# Editing a minibinder against a bacterial lactamase

The target was a bacterial lactamase.

Target sequence: MAEIKWFGHACVRVRGRDVTVLMDPVPPSSGYTMGRQRADIVTVSHPHPGHNALDLVRPGFRAITGPGEYEIKDTFITGIRTFHDDEGGRRLGKNTSYLLELEDLVICHLGDIGHVLTDEQAEQLSMVDILLIPVGGGPTIDAERAVEIIGQVEPSIVIPLQYRTERGDHERDPLDRFLRQMGVSEVMPQDSLSIRKADLGETVSVIVLTPGS

Starting binder, the first template: QDSVRLALRPDTAGEDITITFNDEETGEQKIVRIHFSQIAPNIYRAEINGRPHDEDLSADDDKRQRIEVTEDQQ

The two are predicted to dock like this:
Amino acid sequence: MAEIKWFGHACVRVRGRDVTVLMDPVPPSSGYTMGRQRADIVTVSHPHPGHNALDLVRPGFRAITGPGEYEIKDTFITGIRTFHDDEGGRRLGKNTSYLLELEDLVICHLGDIGHVLTDEQAEQLSMVDILLIPVGGGPTIDAERAVEIIGQVEPSIVIPLQYRTERGDHERDPLDRFLRQMGVSEVMPQDSLSIRKADLGETVSVIVLTPGS
Amino acid sequence: QDSVRLALRPDTAGEDITITFNDEETGEQKIVRIHFSQIAPNIYRAEINGRPHDEDLSADDDKRQRIEVTEDQQ
Repeated sequence: MAEIKWFGHACVRVRGRDVTVLMDPVPPSSGYTMGRQRADIVTVSHPHPGHNALDLVRPGFRAITGPGEYEIKDTFITGIRTFHDDEGGRRLGKNTSYLLELEDLVICHLGDIGHVLTDEQAEQLSMVDILLIPVGGGPTIDAERAVEIIGQVEPSIVIPLQYRTERGDHERDPLDRFLRQMGVSEVMPQDSLSIRKADLGETVSVIVLTPGS
Repeated sequence: QDSVRLALRPDTAGEDITITFNDEETGEQKIVRIHFSQIAPNIYRAEINGRPHDEDLSADDDKRQRIEVTEDQQ
């Protein structure tokens, strides 16, 4: 069983039986309250404020930034080169999207991706069970592009990130814009998701998480 | 296991990566920087903190090797 908790912006903690992975740690200047999380592994999608608050993480972790195939504490993570814009990184730079294999699940965190997937990237993500995806627009993809990526990947679960909340991302699009694009009317927000491979459905489900504290 | 094992992906030529080892007892961070460069078709060279790795790396699926990275390479 894996537990997925969102701390705001792009900061997600994935906890398995023997390992905890913290993705894009977020500082309090963001308006969100991640606190001093304990993690074994930290991933960073790109070296920008709001995604790389390593000094707030309790000691004892290994952090990775960049593409490659990693094995850390018997945990497999694949970093895939993507870009923060739709111009090959010329305007906003590089991004690393991560595939995490944990508890027989494949969990993808797209980071601050600024473009839809190429056919090759869509094939690389064809086995993704749970997709963590920005939907709030601005410097990252908006809801329409997020829906395109979801159609390319066809995950079992989609968790929207980086949309406007009361605590932060005030200039981003609201969640309702994404929900309308997905054709979903009402989703009850929840504090975390606890999920097993056997619990996955055959169709895409949207899970809305509240930013924790 | 305090090490990180890393393999080159076929599409990562020219990439820089950073691995940070944060010590559990002291909180000290040791940073290892790795740069991959393509030196021939499907053949790559890793530089670890500016020093060449002992062997060139193949991106071929059946010969893909993992580099072991430790905090002692700082």

All structures and effects on binding described here were computational predictions, not measurements.

## 1. D11E + N22W

Binder D11 only grazed target Q124, while N22 packed against target P59 and F61 and hydrogen-bonded with G60, F61 and R62. The mutant came out behind in the prediction. E11 gained a hydrogen bond to target Q124, and W22 reached target L54 and D55 but kept only the backbone-to-backbone bonds. The added surface may not have repaid the lost polar contacts, though either edit could have been responsible.

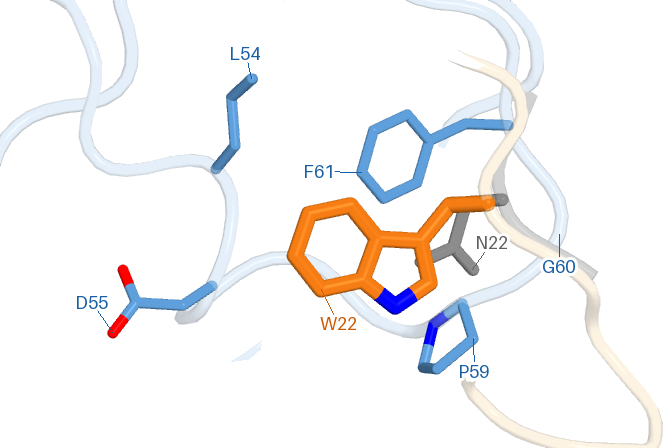
N22W near target L54, D55, P59 and F61, with the old side chain gray, the new one orange and target residues blue. These views use one predicted model apiece and draw its polar contacts as dashes; only those that persist from model to model count as bonds in the text.

## 2. A7V + R9K

Binder A7 paired its backbone with target E69, and R9 lay against target G68, E69 and T78. The prediction put this mutant level with the template, which was kept. V7 preserved the pairing, and K9 formed a salt bridge with target E69. That gain perhaps offset its narrower packing and the loss of binder R66's bridge to target E71.

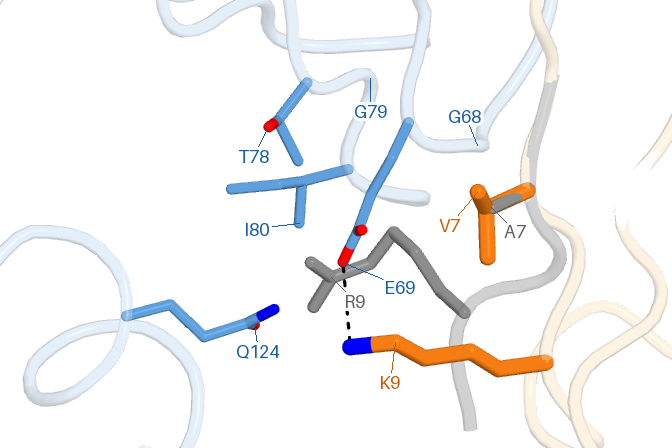
A7V + R9K beside target G68, E69 and T78.

## 3. I19W + Q29Y

Both strand residues made only glancing contact, I19 with target A63 and I64, and Q29 with target L54 and F61. This pair fell far behind in the prediction. Y29 packed on target F61 and bonded to the L54 backbone, but W19 gained nothing, and binder I17 and N22 lost contacts. The bulky rings may have disturbed the binder's second strand.

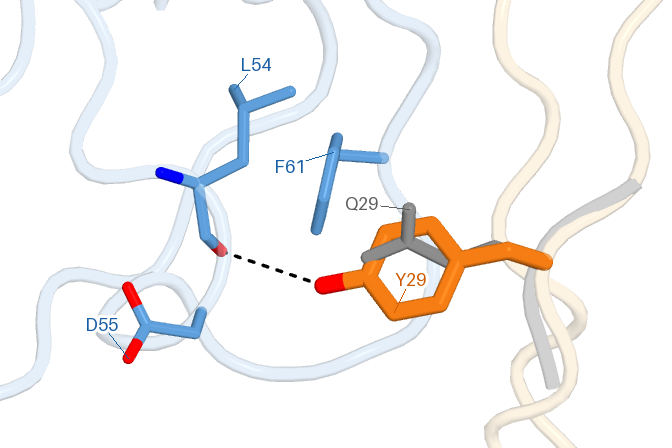
Q29Y near target L54, D55 and F61.

## 4. S3Y + V4W

Binder S3 brushed target E71, and V4, on the first strand, rested on target I72. In the prediction, the mutant came out behind. Y3 hardly engaged, while W4 spread across target I64, Y70 and I72. Binder R5, R9 and N22 lost contacts, suggesting that the extra bulk came at a cost elsewhere.

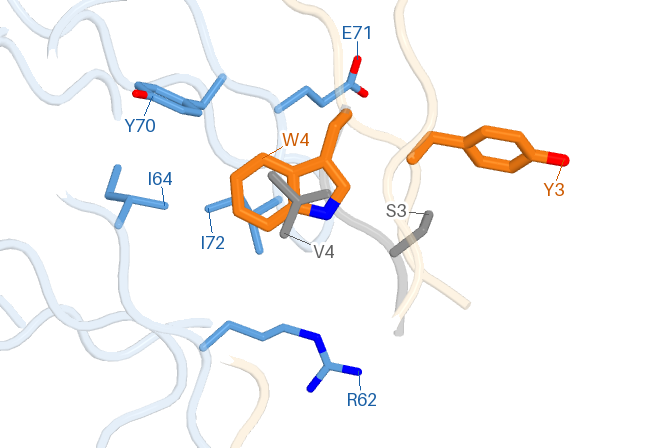
S3Y + V4W beside target I64, Y70, E71 and I72.

## 5. V4I + E24V

Binder V4 touched target I72, and loop residue E24 lay on target G60. The predicted result was about even, so the template stayed. I4 additionally reached target R62, and V24 still met G60. Both sites seemed to tolerate modest hydrophobic side chains.

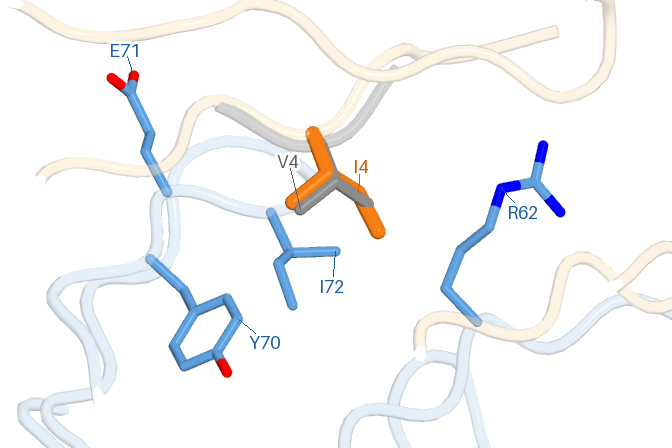
V4I near target R62 and I72.

## 6. E15R + D16R

On the second strand, E15 packed against target P67 and R81 and formed salt bridges with R81 and K94; binder D16 skimmed target T65 and G66. The double charge reversal came out far behind in the prediction. R15 retained only the P67 contact, and R16 stayed peripheral. Placing positive charge beside the target's arginine and lysine probably turned attraction into repulsion.

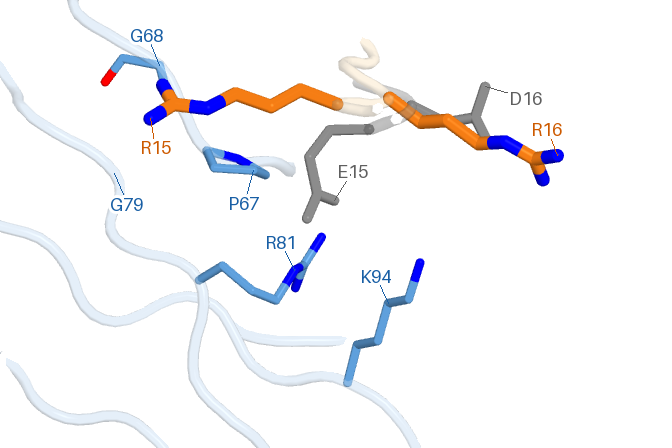
E15R + D16R near target P67, R81 and K94.

## 7. E15Q + N22T

Binder E15 paired with the charges of target R81 and K94, while N22 held target P59 through R62. This mutant roughly tied in the prediction and was not adopted. Q15 replaced the salt bridges with hydrogen bonds, and T22 still bonded to target G60 and F61. New bonds from binder R9 and D11 to the target backbone may have compensated for the missing charge.

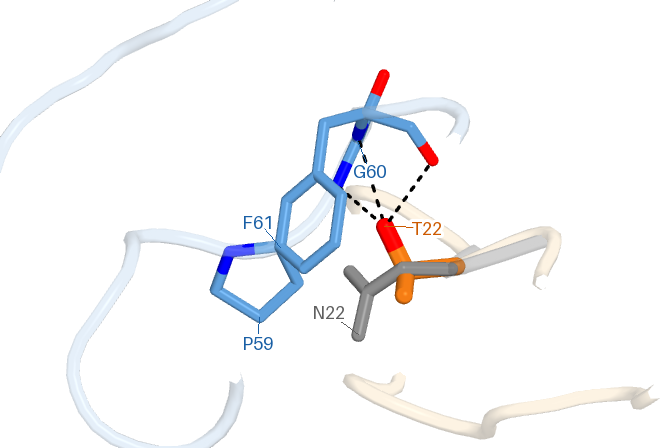
N22T beside target P59, G60 and F61.

## 8. V4I + F21L

Binder V4 sat against target I72, and F21, on the second strand, against target R62. The prediction placed the mutant behind. Both new residues touched R62, whose salt bridge switched from binder D2 to binder E71. Since V4I had been tolerated in mutant 5, F21L was the likelier cause, perhaps because a flat ring suits arginine better than a branched chain does.

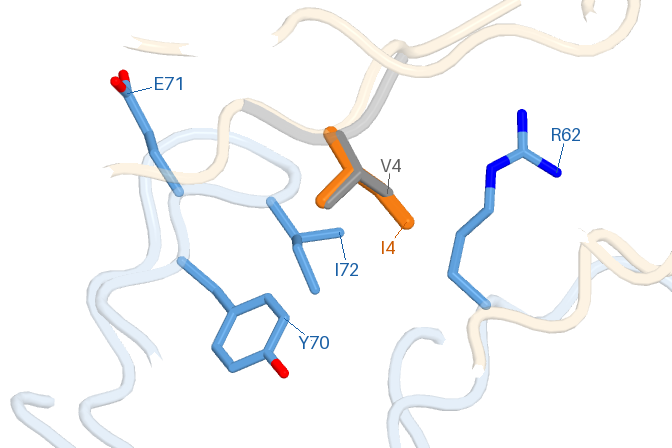
V4I with target R62, Y70 and I72.

## 9. L6I + T12H

First-strand L6 packed against target G68 and Y70, and loop residue T12 against target P67. The mutant came out ahead in the prediction and became the template. I6 kept the same partners, H12 made only light contact, and binder V4 gained target R62, while R5 and R9 lost some packing. Isoleucine's preference for strands may have helped, but the contacts did not explain the gain, and neither edit was tested alone.

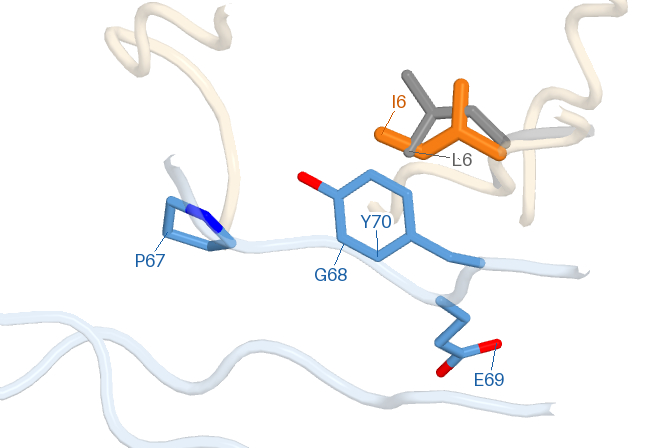
L6I beside target G68 and Y70.

## 10. V4I + F21S

In the new template, V4 touched target R62 and I72, and F21 also leaned on R62. This combination finished behind in the prediction. I4 kept both partners, while S21 exchanged packing for a hydrogen bond to R62, and binder I6 and N22 lost contacts. As in mutant 8, removing the ring was the plausible cost.

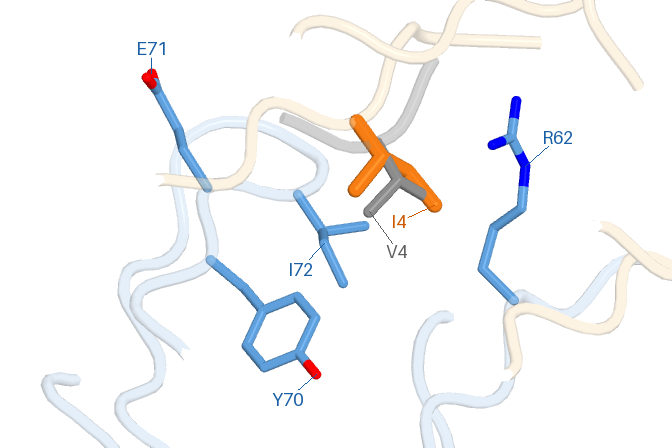
V4I alongside target R62, E71 and I72.

## 11. I17F + F21Y

Second-strand I17 nestled against target G66 and Y70, while F21 covered target R62. The prediction left this mutant far behind. F17 touched target G66 and P67 but not Y70, Y21 stayed on R62, and binder V4 and I6 lost some packing. A poor fit at position 17 seemed likely, although the new hydroxyl at 21 could also have mattered.

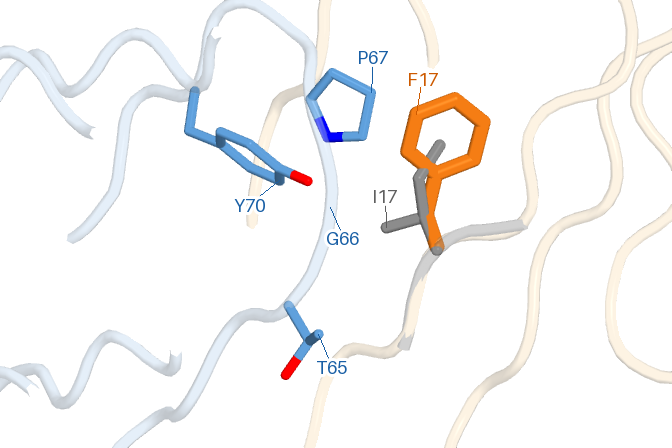
I17F near target G66, P67 and Y70.

## 12. I6F + I17Q

Binder I6 and I17 shared target Y70 and touched G68 and G66, respectively. Replacing both put the mutant behind in the prediction. F6 kept its partners, and Q17 hydrogen-bonded to target Y70 and the P67 backbone, but binder T18 lost its backbone pairing with target T65. Polar bonds apparently made a poor substitute for hydrophobic packing and strand pairing.

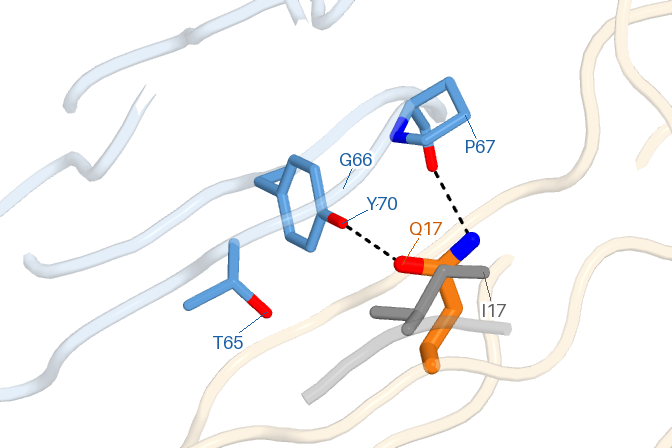
I17Q among target T65, G66, P67 and Y70.

## 13. L8M + E15Q

Binder L8 grazed target P67 and G68; E15 lay on P67 and formed a salt bridge with target R81. The mutant trailed the template in the prediction. M8 had no lasting target contact, and Q15 held R81 through a hydrogen bond. Losing the charge may have hurt without the extra bonds seen in mutant 7, or L8M may have been responsible.

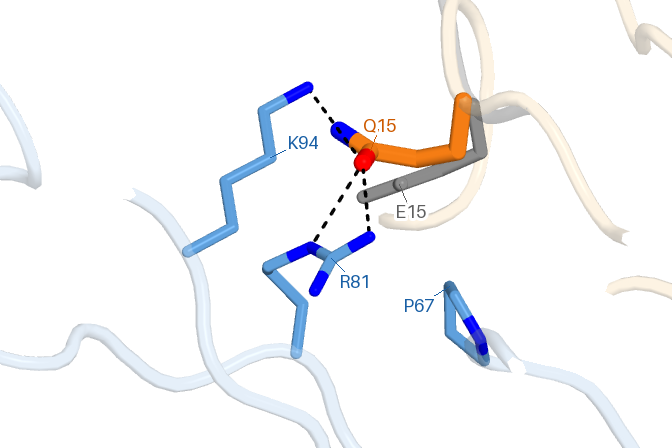
E15Q near target P67, R81 and K94.

## 14. E15L + T18H

Binder E15 engaged target P67 and R81, and T18 paired its backbone with target T65. This mutant came out far behind in the prediction. It could not be placed reliably on the target, so its contacts were unknown. Leucine's inability to bond with R81 as glutamate and glutamine had was one possible cause, alongside the change at 18.

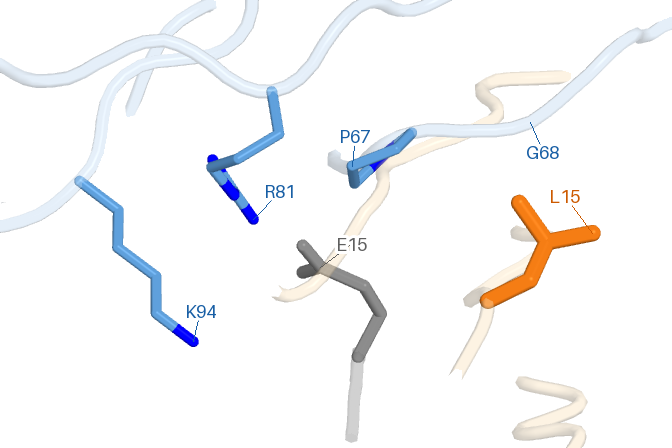
E15L, overlaid on the template's pose, near target P67, R81 and K94.

## 15. E24P + Q65M

Loop residue E24 rested on target G60, while binder Q65, on the sixth strand, had no persistent target contact. In the prediction this mutant came out ahead, and both edits were kept. P24 still met G60, and M65 remained off the interface, so their contacts offered no explanation. Proline might have stiffened the loop, or methionine might have helped the fold.

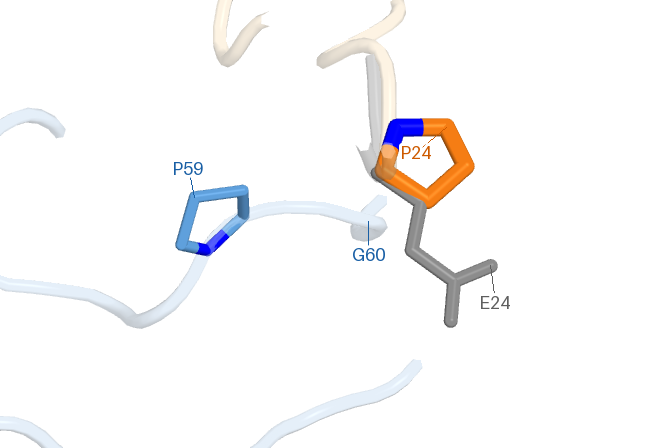
E24P beside target P59 and G60.

## What the target wanted from a binder

The best design carried L6I + T12H + E24P + Q65M and came out far ahead of the start in the prediction, with a confidently modelled interface.

Final binder: QDSVRIALRPDHAGEDITITFNDPETGEQKIVRIHFSQIAPNIYRAEINGRPHDEDLSADDDKRMRIEVTEDQQ

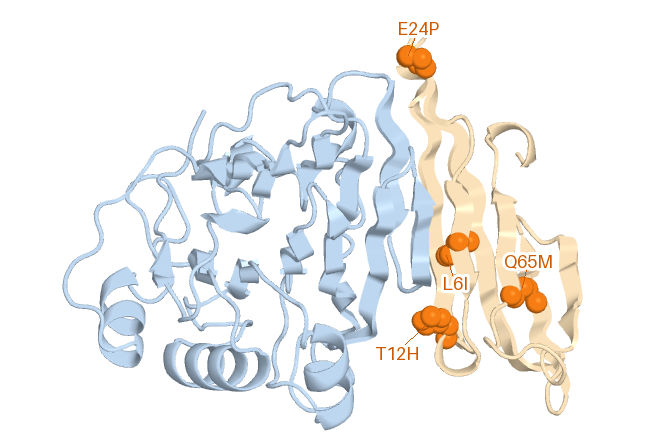
The final complex, with the target pale blue, the binder pale orange and side chains that differ from the start as orange spheres.

The predictions favored two binder strands pairing backbone to backbone with the target: R5 and A7 with target E71 and E69, and T18, T20 and N22 with target T65, A63, F61 and G60. Compact hydrophobic side chains at binder positions 4, 6 and 17 suited the patch around target Y70 and I72. Phenylalanine at 21 suited target R62, a small polar residue fitted at 22, and glutamate at 15 complemented target R81. Binder arginines 5, 9 and 64 matched the acidic target E71 and E69.

Because edits came in pairs, individual preferences remained inferences. The predictions disfavored mutants that added bulky aromatics along these strands, replaced I17 or F21, or put a positive or hydrophobic side chain at 15. Both advances left the central contacts in place, whereas reaching more target residues was not enough by itself.